Swapping side chains on a minibinder for XerD

A tryptophan on one of the target's helices is the landmark of this site, with side chains from two binder helices gathered around it. The target is the site-specific recombinase XerD from Anaerostipes hadrus, and the binder is a helical miniprotein of 91 residues. All structures and binding outcomes here are computed, and none is measured.

Target sequence: MDECKNLYSPDGIRSYTTNIIIGLLWSTGMRPSEPVNLLNEDVDFKNNTLHIRKTKFSKERYIPIHKSVTEQLCSYHQWIEEKLGLKSSKDPFFYTTGGQKID

Starting binder: MDIDLSDEEFAEIFFSYGNEFADLFDIIADKNSDLSKIDKSDISFALTIYRYAKSKTLNRLEETDDDDEEDKEILELLIEDLERIIKLLEQ

Co-folded model of the target and the binder:
Amino acid sequence: MDECKNLYSPDGIRSYTTNIIIGLLWSTGMRPSEPVNLLNEDVDFKNNTLHIRKTKFSKERYIPIHKSVTEQLCSYHQWIEEKLGLKSSKDPFFYTTGGQKID
Amino acid sequence: MDIDLSDEEFAEIFFSYGNEFADLFDIIADKNSDLSKIDKSDISFALTIYRYAKSKTLNRLEETDDDDEEDKEILELLIEDLERIIKLLEQ
């Protein structure tokens, strides 16, 4: 099981994902668990917003982000599609091989 | 070299270098790569930034409430990834 995940997420994917998540945490103040649950449909490149889904600890909300943050998320998403193939709106936004108690 | 960055400056660096760092790490991790062609200043810069990121993430883990188990788990996973990258760069 875990070997299949490692085949799809080389060191580059893990490091880029880590970079973007860390950038979000310090630019938006999101809780650490919030970025990892984003789906592609939750990232609105046109309106510069992130949709944070309801959890047992927090209610649904929308976070405005700077246009420069949106551009970097777009670059990451395009890079992921170059490496892993096209994704749908219901697919996860972030990808990792290393530790995924949370999909 | 000492880094004294605001949170915004730190985030901007990580955002702007993400794909370049990813490419560098794939090259360094490949046993067949010719590492002699990698500019040592690029490695030194990446090391400096990733060590700083690890320090910030450890501090945030320390500040995270024990009851926020999922948040702590994610921070621990991020720290693990940062440590792996630092080890890769230090080879």

Each mutant is built on the working design, the best so far, and compared with it. Its swaps are dropped unless described as kept. Swapped residues always belong to the binder, and the partners they touch belong to the target.

1. What happens to binding with aspartate 71 to glutamate and leucine 78 to phenylalanine, both in helix 3? Asp71 forms a salt bridge with Arg31 and hydrogen-bonds to Ser33, while Leu78 rests against Thr18 and Ile21. Prediction: binding probably deteriorates. Glu71 retains those polar links, and Phe78 meets Ile21, Ile22 and Leu25. The extra length or bulk may fit less comfortably.

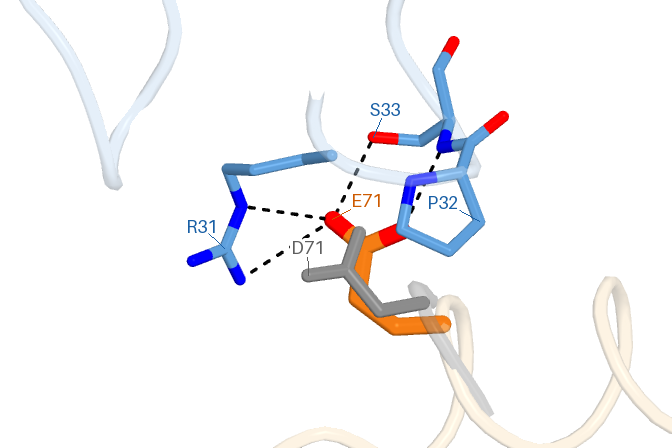
Aspartate 71 to glutamate beside target Arg31, Pro32 and Ser33, with the old side chain gray, the new one orange and target residues blue. The close-ups each come from a single predicted structure, whose polar contacts are dashed; a bond that most other predictions lack is treated as absent in the text.

2. Is the effect of aspartate 26 to methionine and threonine 57 to leucine positive, negative or null? Asp26, in helix 1, hydrogen-bonds to the Gly12 backbone, and Thr57, in helix 2, grazes Trp26. Prediction: null. Met26 leans on Trp79, and Leu57 on Ile22 and Trp26. These nonpolar gains may offset the lost polar links, which include binder Arg84's salt bridge to Asp11.

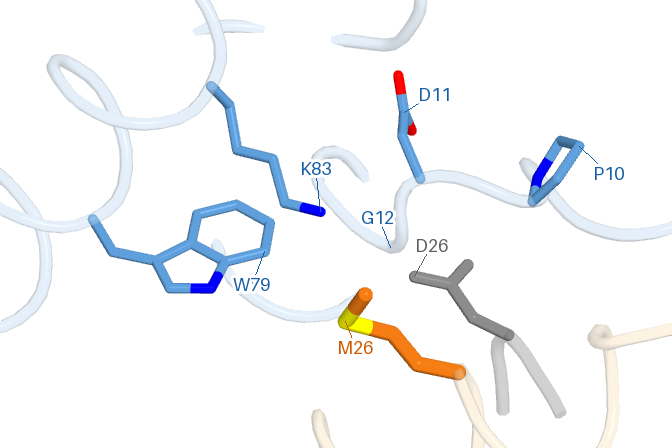
Aspartate 26 to methionine near target Gly12 and Trp79.

3. What do phenylalanine 21 to arginine, lysine 56 to valine and glutamate 70 to lysine do to binding? Phe21 in helix 1 skims Asn19, Lys56 in helix 2 lies against Trp26, and Glu70 in helix 3 touches Ser33. Prediction: they weaken it. Arg21 finds no lasting partner, Val56 still meets Trp26, and Lys70 gains a salt bridge to Asp103. The contacts leave the decline unexplained.

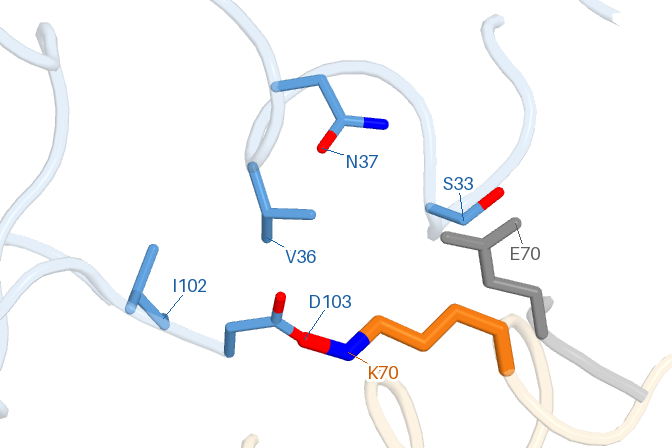
Glutamate 70 to lysine with target Ser33 and Asp103.

4. Would glutamate 12 to phenylalanine and aspartate 81 to glutamate tighten or loosen the grip? Glu12 in helix 1 has no regular partner, while Asp81 in helix 3 pairs with Arg14 and hydrogen-bonds to Thr18. Prediction: tighten it, and both swaps are kept. The binder shifts, with Phe12 still off the interface. Glu81 gives up the hydrogen bond but holds the salt bridge and lies along Arg14 and Thr18. Its longer reach may help, though neither swap is tested alone.

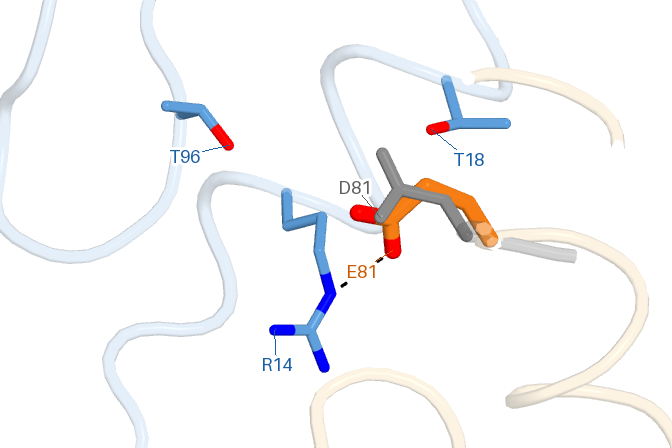
Aspartate 81 to glutamate beside target Arg14 and Thr18.

5. Do lysine 56 to methionine and leucine 82 to arginine make the binder hold better? Lys56 touches Trp26, and Leu82 in helix 3 sits against Thr18 and Ile22. Prediction: no, it binds far worse. No reliable bound arrangement emerges. Forcing a charge against nonpolar Ile22 is a plausible cause.

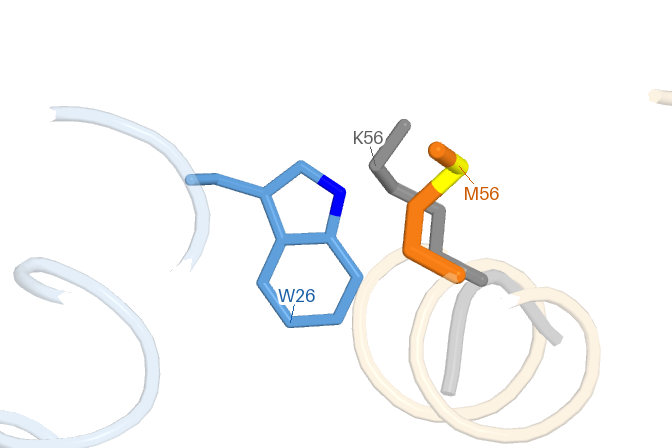
Lysine 56 to methionine by target Trp26, with the mutant overlaid on the earlier pose.

6. What happens when the binder carries aspartate 7 to isoleucine and tyrosine 50 to phenylalanine? Asp7 in helix 1 touches Trp26, and Tyr50 in helix 2 hydrogen-bonds to target Asn19. Prediction: binding probably deteriorates sharply. The binder moves, Ile7 meets Ser27 and His66, and binder Ala11 leaves Gly23 and Ser27. Phe50 still touches Asn19 but has no hydroxyl to bond with it, which may contribute to the loss.

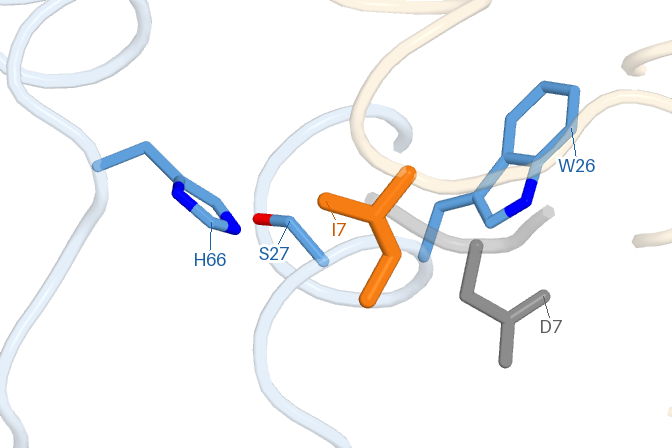
Aspartate 7 to isoleucine near target Trp26, Ser27 and His66, with the old binder overlaid on the new pose.

7. Is the effect of asparagine 19 to glutamate and lysine 31 to methionine positive, negative or null? The binder's Asn19, in helix 1, brushes Gln72, and its loop residue Lys31 sits near the similarly charged Lys83. Prediction: negative. Met31 makes no lasting contact, and Glu19 lies against Tyr16 and Trp79. Placing a charge beside these rings may cost more than removing the repulsion saves.

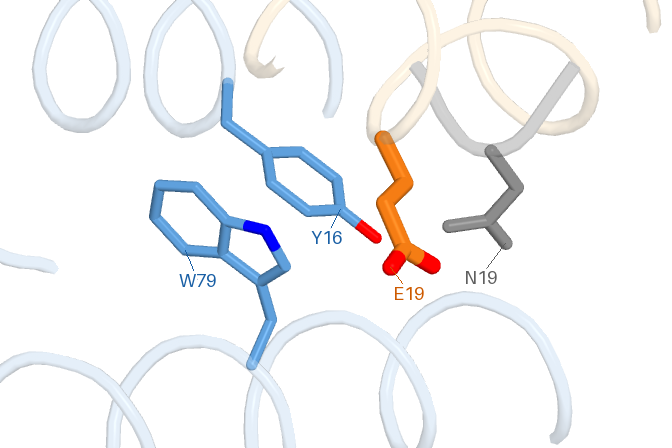
Asparagine 19 to glutamate by target Tyr16 and Trp79, with the old binder overlaid on the new pose.

8. What do aspartate 7 to histidine, phenylalanine 10 to asparagine and phenylalanine 25 to tyrosine do to binding? Along helix 1, Asp7 touches Trp26, Phe10 covers Ile22 and Trp26, and Phe25 meets Tyr16. Prediction: nothing notable. In a shifted pose, His7 and Asn10 largely let go, while Tyr25 hydrogen-bonds to target Asn19 and binder Ala53 reaches Trp26. Gains and losses may cancel.

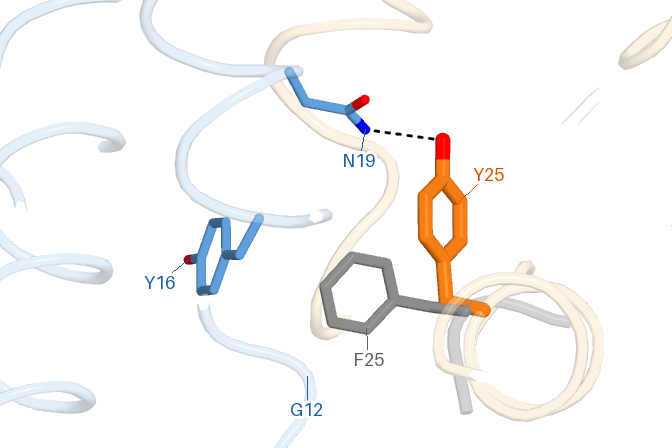
Phenylalanine 25 to tyrosine with target Gly12, Tyr16 and Asn19.

9. Would leucine 78 to arginine and leucine 82 to phenylalanine tighten or loosen the grip? Together these leucines cover Thr18, Ile21 and Ile22. Prediction: loosen it greatly. The mutant cannot be placed on the target with any certainty. This largely nonpolar patch probably resists a buried charge, a bulkier ring, or both.

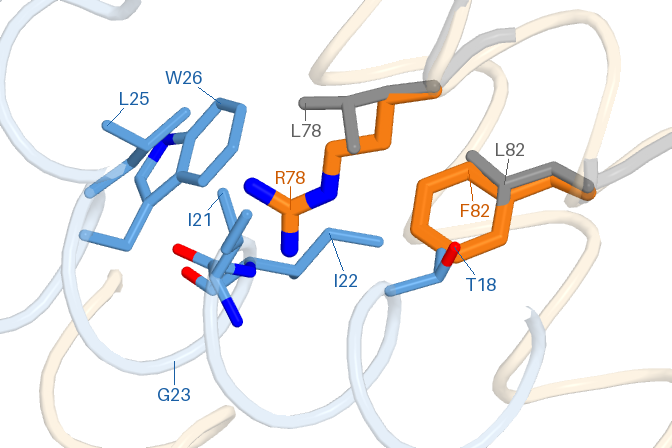
Leucine 78 to arginine and leucine 82 to phenylalanine, overlaid on the earlier pose near target Thr18, Ile21 and Ile22.

10. Do lysine 31 to tyrosine and leucine 75 to lysine improve binding? Lys31 lies near Lys83, and Leu75 in helix 3 rests on Pro32. Prediction: no, binding falls steeply. Tyr31 has no stable partner, Lys75 only grazes Pro32, and binder Arg60 loses its hydrogen bond to the Met30 backbone. The nonpolar proline ring likely prefers leucine to a charged neighbor.

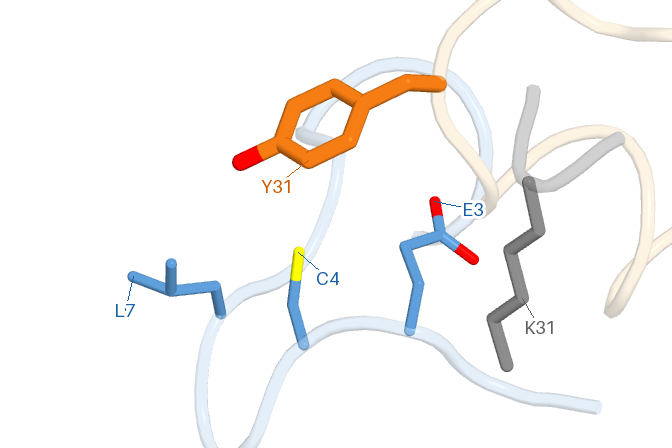
Lysine 31 to tyrosine with target Glu3, Cys4 and Leu7, the old binder overlaid on the new pose.

11. What happens with tyrosine 50 to leucine, arginine 60 to alanine and arginine 84 to glycine? Tyr50 bonds to target Asn19, Arg60 in helix 2 touches Trp26 and bonds to the Met30 backbone, and Arg84 in helix 3 sits near the positive Arg14. Prediction: binding probably deteriorates. Ala60 still meets Trp26, but those hydrogen bonds vanish. Their loss may matter, and glycine may also destabilize the helix.

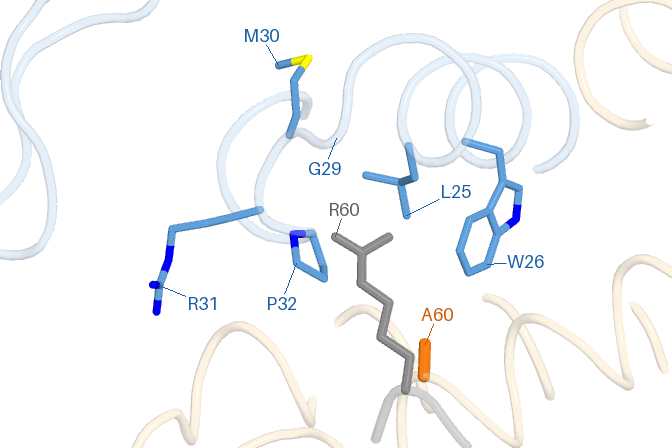
Arginine 60 to alanine near target Leu25, Trp26 and Met30.

12. Is the effect of phenylalanine 15 to leucine, alanine 22 to valine and isoleucine 74 to valine positive, negative or null? In helix 1, Phe15 nestles among Ile20, Gly23, Leu24, Val69 and Gln72, while Ala22 has no regular partner. Ile74 in helix 3 covers Pro32, Ser33 and Val36. Prediction: positive, so the working design keeps all three. Leu15 releases Leu24, Val74 releases Ser33, and Val22 adds no lasting contact. Smaller nonpolar groups may settle more easily, but the contacts show no clear cause.

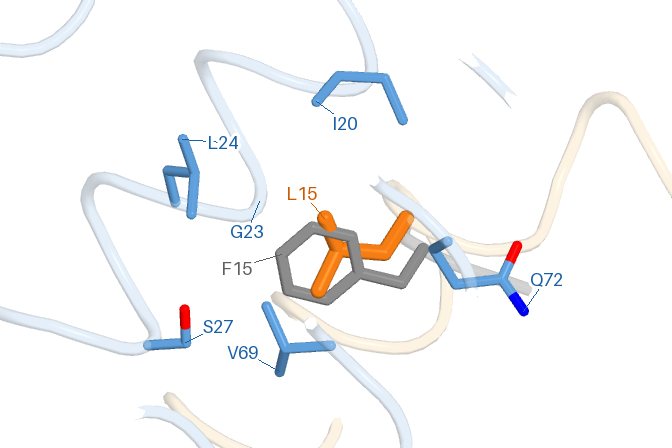
Phenylalanine 15 to leucine among target Ile20, Gly23, Leu24, Val69 and Gln72.

13. What do leucine 15 to glycine and glutamate 81 to tryptophan do to binding? Leu15 fills the pocket by Ile20 and Val69, while Glu81 pairs with Arg14 and now hydrogen-bonds to Ser15. Prediction: they weaken it severely. The binder shifts, Gly15 scarcely reaches the target, and Trp81 retains its neighbors without the polar links. An emptied pocket and a lost salt bridge could each contribute.

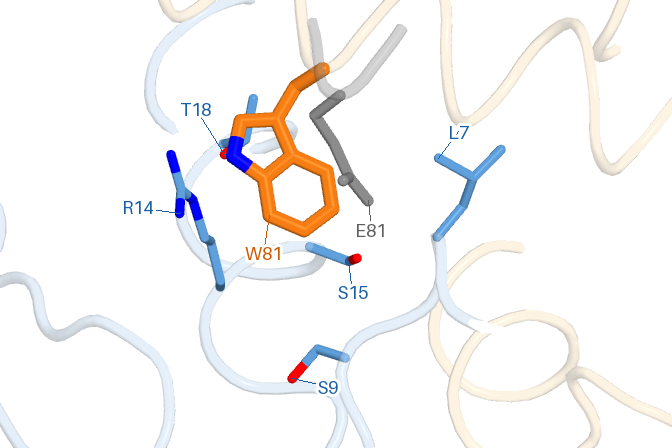
Glutamate 81 to tryptophan beside target Arg14, Ser15 and Thr18.

14. Would phenylalanine 25 to tryptophan and glutamate 80 to glutamine tighten or loosen the grip? Phe25 touches Tyr16, and Glu80 in helix 3 has no lasting partner. Prediction: neither, likely. Trp25 lies against target Asn19 instead, and Gln80 stays off the interface. Position 25 seems to accept various aromatic rings.

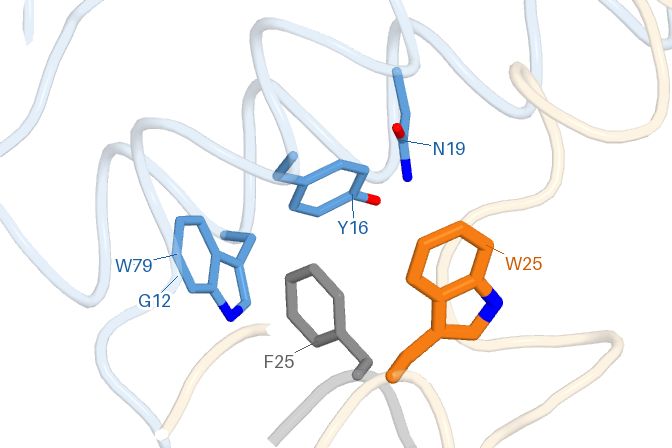
Phenylalanine 25 to tryptophan near target Tyr16, Asn19 and Trp79.

15. Do phenylalanine 14 to methionine and aspartate 26 to glutamine improve binding? In helix 1, Phe14 rests on target Asn19 and Ile22, while Asp26 currently lacks a stable contact. Prediction: yes, binding goes up, and both swaps are kept. Met14 has the same partners, Gln26 hydrogen-bonds to the backbone of Pro10 and Asp11, and the backbone of binder Gly18 bonds to target Asn19. Glutamine's longer, hydrogen-donating side chain may suit the target loop, and flexible methionine may let the helix settle.

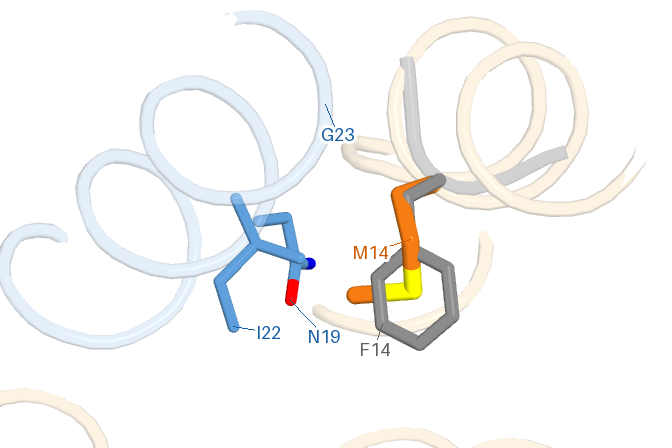
Phenylalanine 14 to methionine with target Asn19, Ile22 and Gly23.

16. What happens with alanine 11 to glutamine and lysine 56 to tryptophan? Ala11 in helix 1 tucks against Gly23, Trp26 and Ser27, and Lys56 flanks Trp26. Prediction: binding probably deteriorates. Gln11 loses Gly23, Trp56 spreads over Ile22, Leu25 and Trp26, and binder Arg60 loses its hold on Leu25 and Trp26. The larger side chains may crowd this area.

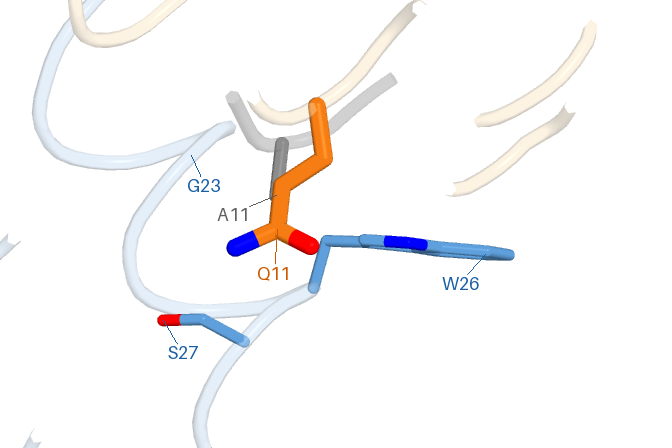
Alanine 11 to glutamine beside target Gly23, Trp26 and Ser27.

17. Is the effect of aspartate 71 to tyrosine and isoleucine 85 to tyrosine positive, negative or null? Asp71 pairs with Arg31 and bonds to Ser33, while Ile85, further along helix 3, touches Tyr8. Prediction: strongly negative. Tyr71 touches only Pro32, Tyr85 moves to Ser15 and Thr18, and binder Arg60 loses its bonds to the target backbone. Dismantling the aspartate's polar network is a likely cause.

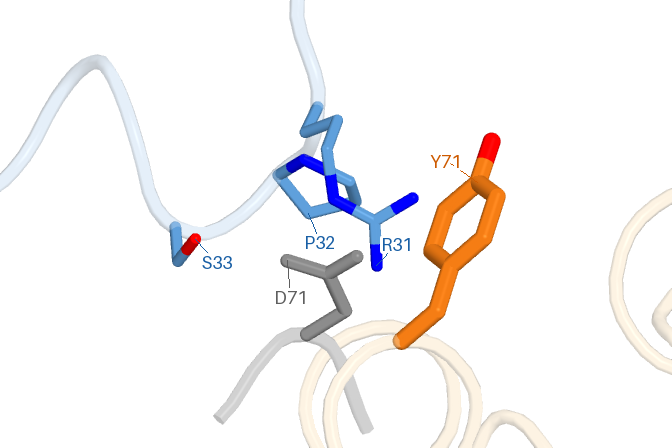
Aspartate 71 to tyrosine by target Arg31, Pro32 and Ser33.

18. What do tyrosine 50 to histidine and arginine 60 to methionine do to binding? Tyr50 hydrogen-bonds to target Asn19, while Arg60 lies on Trp26 and bonds to the backbone of Leu25 and Met30. Prediction: binding holds about steady. His50 preserves the bond to Asn19, and Met60 rests against Leu25 and Trp26. Its long nonpolar chain may make up for the lost backbone bonds.

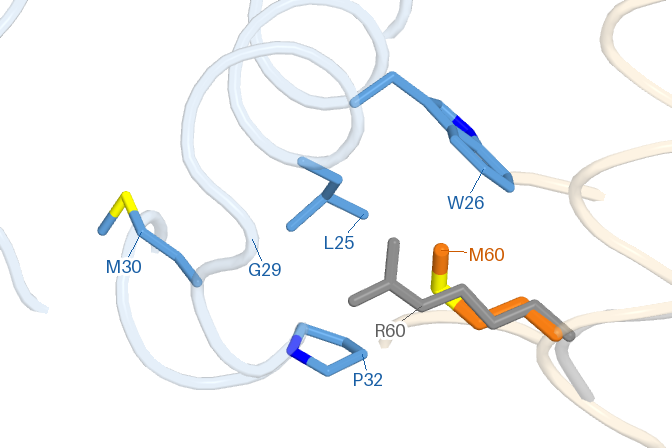
Arginine 60 to methionine near target Leu25, Trp26 and Met30.

The best design overall is mutant 15, which has a confidently modelled interface and is predicted to bind far better than the start. It combines the swaps of mutants 4, 12 and 15, giving the binder Phe12, Met14, Leu15, Val22, Gln26, Val74 and Glu81.

Final binder: MDIDLSDEEFAFIMLSYGNEFVDLFQIIADKNSDLSKIDKSDISFALTIYRYAKSKTLNRLEETDDDDEEDKEVLELLIEELERIIKLLEQ

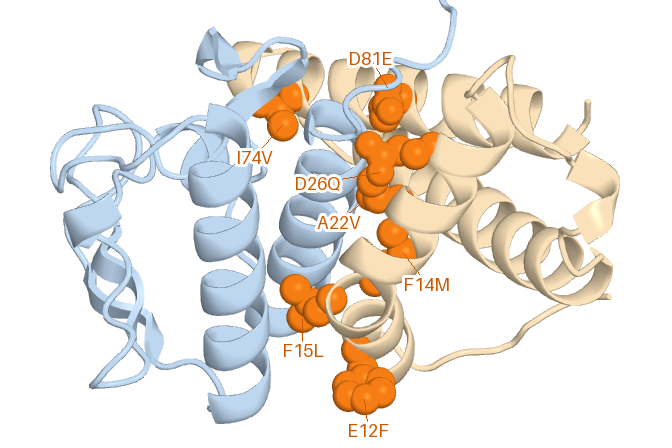
The whole final complex, with the target pale blue, the binder pale orange and the side chains that differ from the start as orange spheres.

What does this target want from a binder? The predictions favor a nonpolar face built from small and medium side chains. On the binder's helix 1, that means little Ala11 against Gly23 and Trp26, Met14 on Ile22, and Leu15 in the pocket by Ile20 and Val69. On helix 3, it means Val74 and Leu75 over Pro32, with Leu78 and Leu82 on the patch around Ile22.

Around that face, the predictions favor acids at binder positions 71 and 81, with aspartate facing Arg31 and Ser33 and glutamate facing Arg14. They also favor glutamine at 26 for the target's loop backbone, and a hydrogen-bonding side chain at 50 for target Asn19. Binder position 60 appears to accept either arginine or methionine beside Trp26, and position 25 takes several aromatics.

The mutants predicted to bind worse suggest avoiding positive charges at binder positions 75, 78 and 82, aromatics in place of the two acids, glycine at 15, and added bulk at 11 and 56. Because every mutant combines swaps, each preference at a single position remains an inference.